# Tuning an antibody Fv against a Helicobacter nucleotidyltransferase family protein

The target was a nucleotidyltransferase family protein from Helicobacter.

Target sequence: MRSELYLAYQKTTKGREMTTEQNNILSYLAVLKPELEKVGVTKLGLFGSYAKGNTHHNSDIDIVYEIDFDRFKNTIGGGFKYLVFFDKLQQQIQQQFNTDVDLCDASSMPLDKKETLLQGAIYV

Starting heavy and light chains, each numbered sequentially: VH: EVQLVQSGAEVKKPGSSVKVSCKASGGLFGLYAISWVRQAPGQGLEWMGGINPLYDTTNYAQKFQGRVTITADESTSTAYMELSSLRSEDTAVYYCARSFTLSDGFDIWGQGTLVTVSS VL: NFMLTQPHSVSESPGKTVTISCTRSSGSIGSSFVYWYQQRPGSAPTTVIYRDTNRPSGVPDRFSGSIDSSSNSASLTISGLKTEDEADYYCQSYDSSLDSVVFGGGTKLTVL

All structures and binding effects described here were predicted by computation, and none was measured in a laboratory.

## 1. Heavy Leu28Val and Gly30Leu

With heavy Leu28Val and Gly30Leu, the binder was predicted to hold the target far less firmly than the starting design did. In CDR-H1, heavy Leu28 had rested against target Leu32, Glu35 and Leu36, while heavy Gly30 had grazed target Lys88 and Gln92. The mutant could not be placed reliably on the target. Valine's shorter reach or the loss of glycine's backbone freedom could have been responsible.

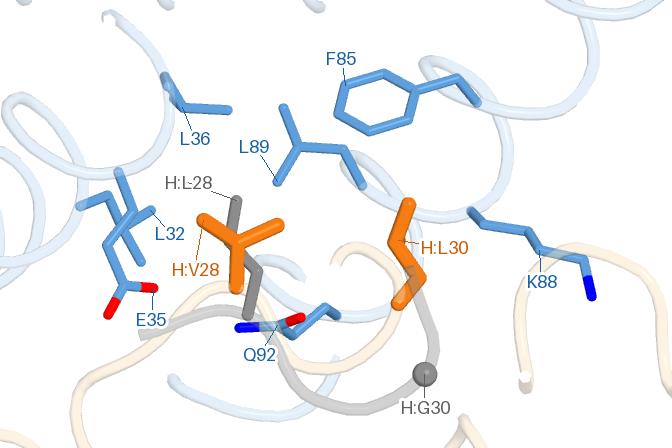
Heavy Leu28Val and Gly30Leu near target Leu32, Glu35, Leu36, Lys88 and Gln92, with old side chains gray, new ones orange and target residues blue. Throughout, dashed lines are the polar contacts of just the one model drawn; only those that persist from model to model count as bonds in the text.

## 2. Heavy Phe29His and Tyr32Arg

When the binder took on heavy Phe29His and Tyr32Arg, the computed result was a large loss of binding. Heavy Phe29 had made a backbone hydrogen bond to target Gln92. Heavy Tyr32 had hydrogen-bonded to the backbone of target Glu35 and lain against target Val39, Ile76 and Phe85. No dependable complex emerged. Arginine's charge may have suited that greasy patch poorly, or histidine may have unsettled the loop.

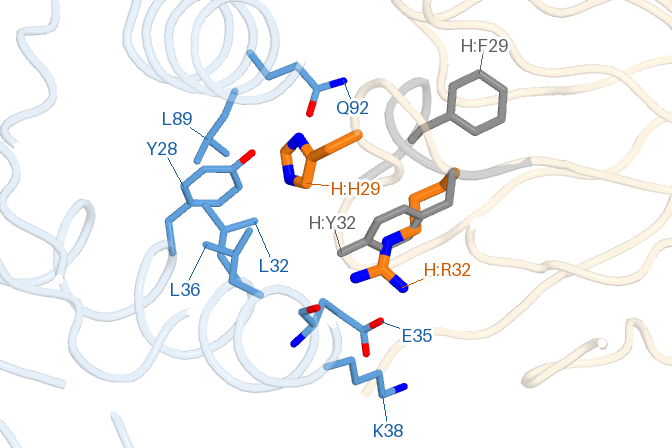
Heavy Phe29His and Tyr32Arg, overlaid on the earlier pose, near target Glu35, Lys38 and Gln92.

## 3. Heavy Gly30Arg and Tyr32Thr

Carrying heavy Gly30Arg and Tyr32Thr, the modelled complex appeared much less stable than the running best, still the starting design. Its geometry was too uncertain to reveal new contacts. Arginine may have brought a positive charge too near target Lys88, and threonine removed the ring that had met target Val39, Ile76 and Phe85, but the effects could not be separated.

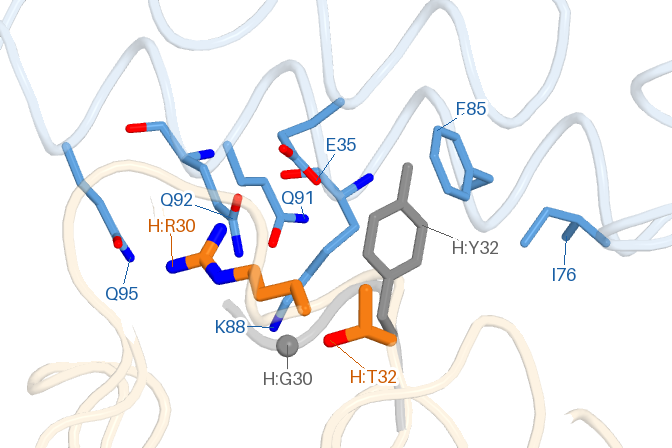
Heavy Gly30Arg and Tyr32Thr, overlaid on the earlier pose, near target Ile76, Phe85, Lys88 and Gln92.

## 4. Heavy Phe100Asp

With heavy Phe100Asp, the binder was expected to grip the target far more weakly. This CDR-H3 phenylalanine had leaned on target Lys38 and Val39, and the mutant found no convincing placement. Aspartate beside lysine can look attractive, but much of lysine's side chain is hydrocarbon. The ring probably covered that stalk and the neighboring valine as a small charged group could not.

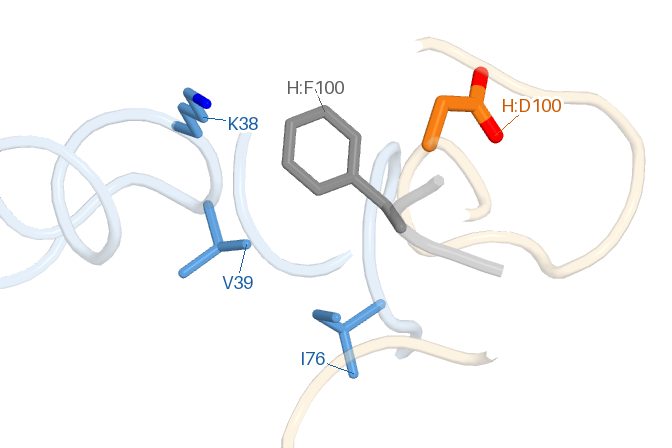
Heavy Phe100Asp beside target Lys38, Val39 and Ile76.

## 5. Heavy Gly27Tyr and Tyr55Arg

Giving the binder heavy Gly27Tyr and Tyr55Arg brought a steep predicted loss of binding. Heavy Gly27 had only brushed target Leu32, and heavy Tyr55, in CDR-H2, had lain against target Lys81. How the mutant would sit remained unresolved. Repulsion between arginine and that lysine was one plausible cause, and the added bulk in CDR-H1 another.

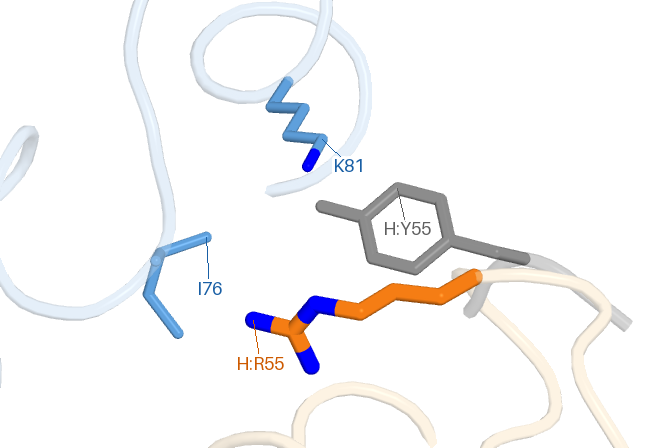
Heavy Tyr55Arg, overlaid on the earlier pose, with target Ile76 and Lys81.

## 6. Heavy Tyr55Met and Asp107Glu

Carrying heavy Tyr55Met and Asp107Glu, the modelled complex appeared more stable than the running best, and both mutations were kept. Methionine packed against target Lys81 as tyrosine had, and glutamate preserved the CDR-H3 salt bridge to target Lys38. The unchanged partners did not explain the gain, though a flexible methionine or a longer acid might have met them more comfortably.

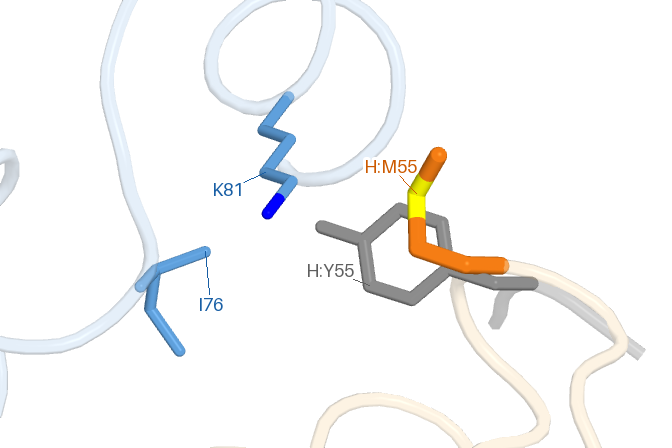
Heavy Tyr55Met with target Ile76 and Lys81.

## 7. Heavy Leu31Ile

With heavy Leu31Ile, the binder was predicted to hold the target much less firmly. Leucine had nestled among target Phe85, Lys88 and Leu89, whereas isoleucine kept the contacts with Phe85 and Lys88 but lost Leu89. The two side chains are equal in size and similarly hydrophobic, so shape was the likely cause: isoleucine branches closer to the backbone and apparently fitted this helix face less well.

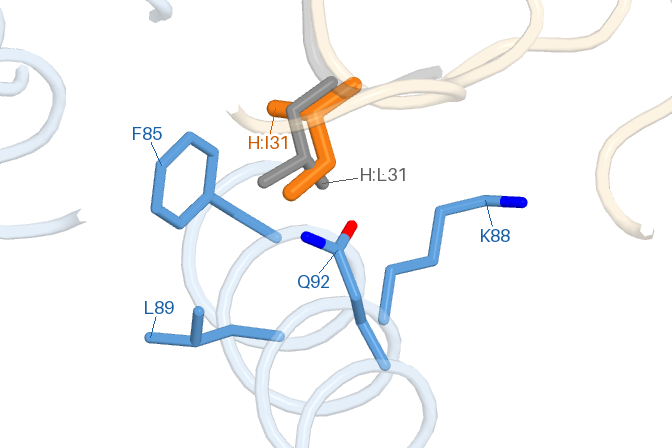
Heavy Leu31Ile among target Phe85, Lys88, Leu89 and Gln92.

## 8. Heavy Arg98Tyr and light Arg51Ile

When the binder took on heavy Arg98Tyr and light Arg51Ile, computed binding fell sharply. Heavy Arg98 had formed a salt bridge with target Glu35, despite lying near the positive target Lys38. Light Arg51, in CDR-L2, had hydrogen-bonded to the backbone of target Asn74. The mutant yielded no trustworthy arrangement. Tyrosine cannot supply the charge, nor isoleucine a side-chain hydrogen bond, so either loss could have mattered.

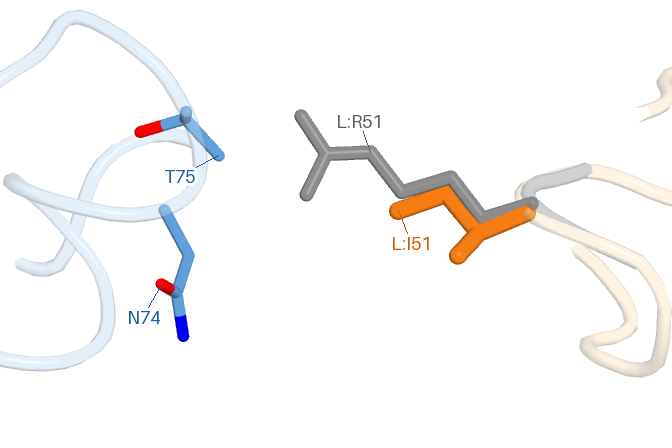
Light Arg51Ile, overlaid on the earlier pose, beside target Asn74 and Thr75.

## 9. Heavy Met55Asp and Phe100Tyr

Carrying heavy Met55Asp and Phe100Tyr, the predicted complex appeared about as stable as the running best, and neither mutation was adopted. Tyrosine kept phenylalanine's contacts with target Lys38, Val39 and Thr75, supporting the idea that this site favored a ring. Aspartate only skimmed target Lys81, where methionine had packed, and formed no salt bridge. Opposing effects could also have cancelled.

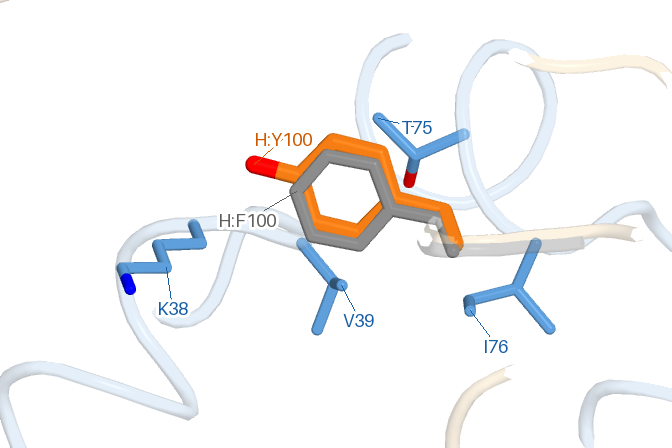
Heavy Phe100Tyr with target Lys38, Val39, Thr75 and Ile76.

## 10. Heavy Leu28Glu and Thr101Leu

With heavy Leu28Glu and Thr101Leu, the binder's computed hold on the target was far weaker. Heavy Leu28 had contacted target Leu32, Glu35 and Leu36, and heavy Thr101 had rested on target Ile76. The new contacts could not be established. Glutamate was probably unwelcome between leucines and another acid, although the larger side chain in CDR-H3 might also have caused crowding.

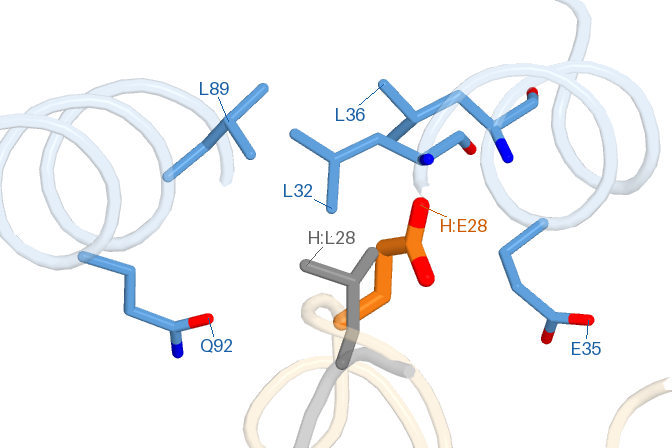
Heavy Leu28Glu, overlaid on the earlier pose, near target Leu32, Glu35 and Leu36.

## 11. Heavy Asn52Asp and Pro53Leu

Introducing heavy Asn52Asp and Pro53Leu improved predicted binding, and this mutant became the running best. Heavy position 52 had no lasting target contact before or after. Heavy Pro53 had scarcely reached target Lys88, but the new leucine made a backbone hydrogen bond to it, and heavy Gly30 gained one too. Removing proline may have let CDR-H2 settle around the lysine, though an indirect contribution from aspartate remained possible.

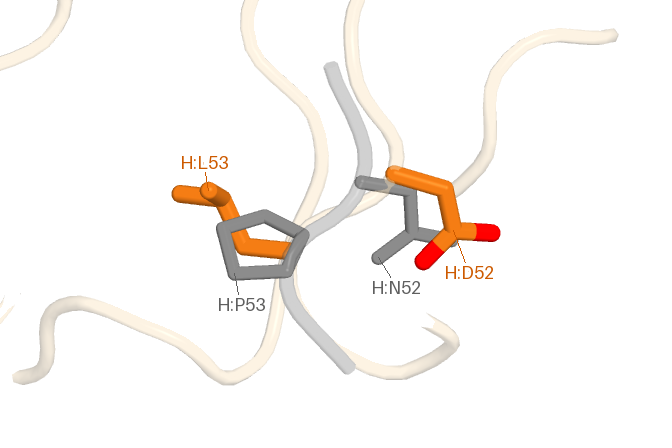
Heavy Asn52Asp and Pro53Leu, with no target residue near enough to be drawn.

## 12. Heavy Tyr32Ser and Asp104Asn

Carrying heavy Tyr32Ser and Asp104Asn, the modelled complex appeared roughly as stable as the running best, which stayed in place. Serine gave up tyrosine's contacts with target Glu35, Val39, Ile76 and Phe85. Heavy position 104 remained peripheral, grazing target Asn74 as well as Thr75.

Elsewhere, heavy Leu28 lost target Leu32, and the hydrogen bonds from heavy Phe29 to target Gln92 and from light Arg51 to target Asn74 disappeared. That so much could go at no evident cost suggested the tyrosine was worth less than its contacts implied.

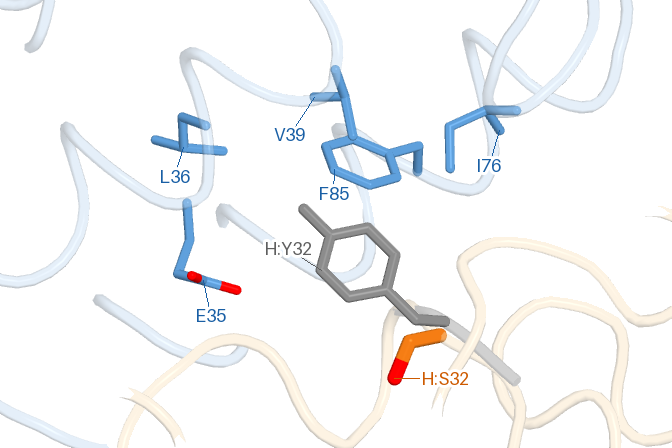
Heavy Tyr32Ser with target Glu35, Val39, Ile76 and Phe85.

## 13. Heavy Tyr32Leu

With heavy Tyr32Leu, the binder was predicted to hold the target more firmly, and the mutation was carried forward. Leucine merely brushed target Ile76, abandoning tyrosine's hydrogen bond to target Glu35 and its broader packing. Heavy Leu28, Phe29 and Phe100 also lost their respective contacts with target Leu32, Gln92 and Thr75.

The gain belonged to this mutation alone, yet the contacts did not account for it. A smaller nonpolar residue may have let the surrounding loops sit more easily.

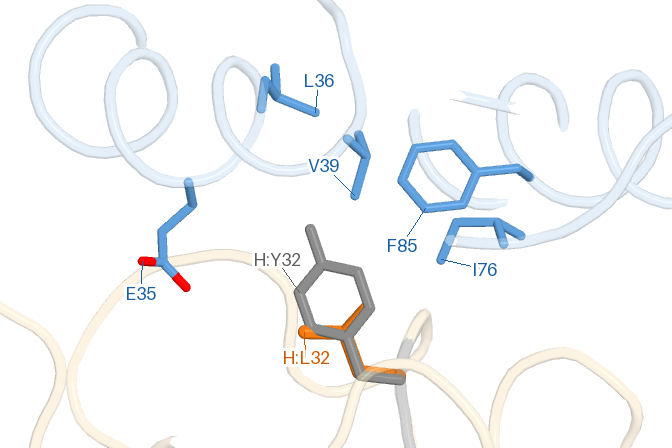
Heavy Tyr32Leu with target Glu35, Val39, Ile76 and Phe85.

## 14. Heavy Leu53Gln and Leu54Tyr

When the binder took on heavy Leu53Gln and Leu54Tyr, the result was a large predicted loss of binding. Glutamine hardly reached target Lys88, and the backbone hydrogen bonds to it from heavy positions 53 and 30 both vanished. Heavy Leu54 had covered target Val84 and Phe85, while tyrosine met target Ile76 and Phe85 instead. Either mutation might have drawn the loop away from the lysine.

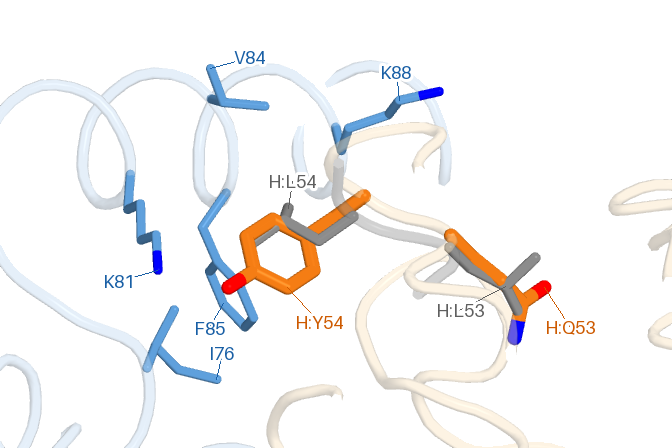
Heavy Leu53Gln and Leu54Tyr near target Ile76, Val84, Phe85 and Lys88.

## 15. Heavy Leu53Gln and Arg98Ala

Carrying heavy Leu53Gln and Arg98Ala, the computed complex appeared far less stable than the running best. Alanine erased the salt bridge to target Glu35, and both backbone bonds to target Lys88 again disappeared, although heavy Leu28 regained target Leu32. The repeated disruption at the lysine pointed to glutamine, but its share of the overall loss was unknown.

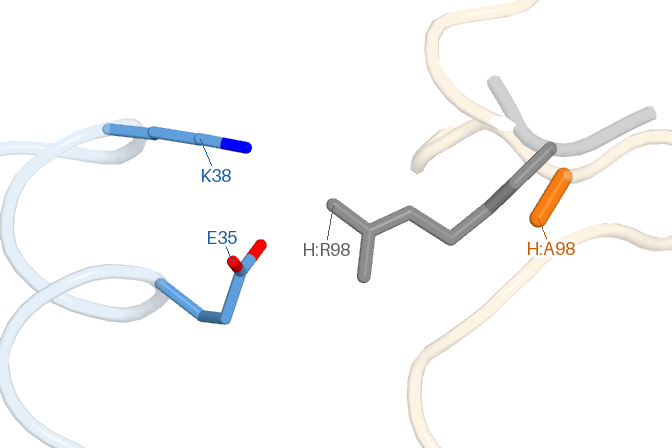
Heavy Arg98Ala beside target Glu35 and Lys38.

## 16. Heavy Gly27Lys

With heavy Gly27Lys, the binder was expected to hold the target about as firmly as before, so glycine stayed. Lysine kept the backbone hydrogen bond that glycine by now made to target Gln92, added one to target Glu35, and lay along target Tyr28, Val31 and Leu32. Heavy Phe100 also recovered target Thr75. The cost of immobilizing a long, charged side chain may have offset these additions.

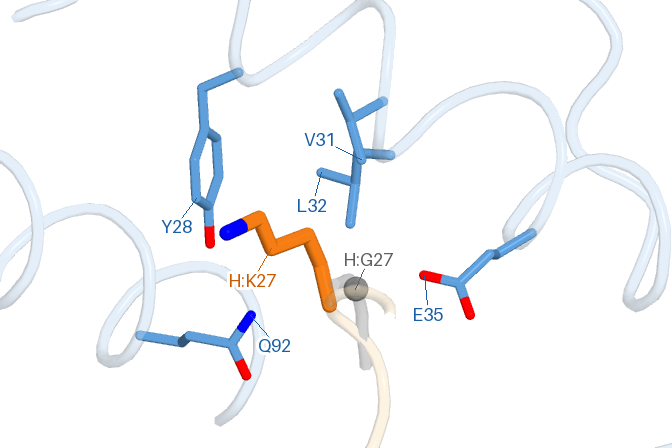
Heavy Gly27Lys with target Tyr28, Val31, Leu32, Glu35 and Gln92.

## 17. Heavy Arg98Ala and Glu107Asp

Giving the binder heavy Arg98Ala and Glu107Asp produced a large drop in modelled binding. Alanine lost the salt bridge to target Glu35, and the shorter aspartate only grazed target Lys38, where glutamate had both packed and paired its charge. Heavy Glu1 also came near the like-charged target Glu35. New packing of heavy Leu28 on target Leu32 and heavy Phe100 on target Phe85 apparently could not replace the two bridges.

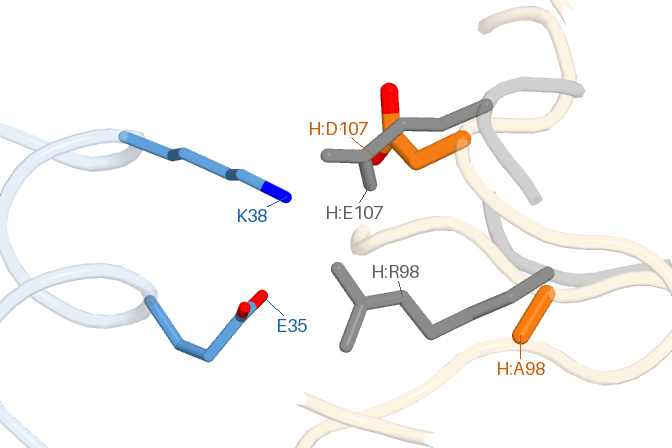
Heavy Arg98Ala and Glu107Asp beside target Glu35 and Lys38.

## The final design and the target's preferences

The best design overall was mutant 13, which carried heavy Tyr32Leu, Asn52Asp, Pro53Leu, Tyr55Met and Asp107Glu with an unchanged light chain. It was predicted to bind far better than the starting design, and its interface was modelled with confidence.

Final sequences: VH: EVQLVQSGAEVKKPGSSVKVSCKASGGLFGLLAISWVRQAPGQGLEWMGGIDLLMDTTNYAQKFQGRVTITADESTSTAYMELSSLRSEDTAVYYCARSFTLSDGFEIWGQGTLVTVSS VL: NFMLTQPHSVSESPGKTVTISCTRSSGSIGSSFVYWYQQRPGSAPTTVIYRDTNRPSGVPDRFSGSIDSSSNSASLTISGLKTEDEADYYCQSYDSSLDSVVFGGGTKLTVL

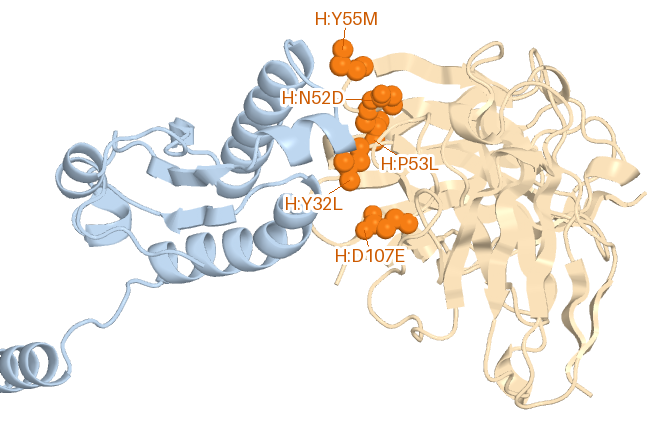
The whole final complex, with the target pale blue, the binder pale orange and side chains that differ from the start as orange spheres.

The predictions favored nonpolar heavy-chain residues against the target's helices: heavy Leu28 on target Glu35 and Leu36, heavy Leu31 on target Phe85, Lys88 and Leu89, and heavy Leu54 on target Val84 and Phe85. They also favored an aromatic ring at heavy position 100, over target Lys38 and Val39, and leucine over tyrosine at heavy position 32. Heavy Met55 suited target Phe80 and Lys81, although it was never tested alone.

Around this packing, the favored designs paired heavy Arg98 with target Glu35 and heavy Glu107 with target Lys38. They held target Lys88 through backbone hydrogen bonds from heavy Gly30 and Leu53 and a salt bridge from heavy framework Glu74, while light Arg51 reached the backbone of target Asn74.

The predictions argued most directly against isoleucine at heavy position 31 and aspartate at heavy position 100. Less certainly, because the mutations came in pairs, they argued against replacing heavy Leu28, Gly30 or Arg98, against glutamine at heavy position 53, and against arginine at heavy positions 32 and 55. Overall, they favored well-fitting shapes and intact charge pairs over simply adding contacts.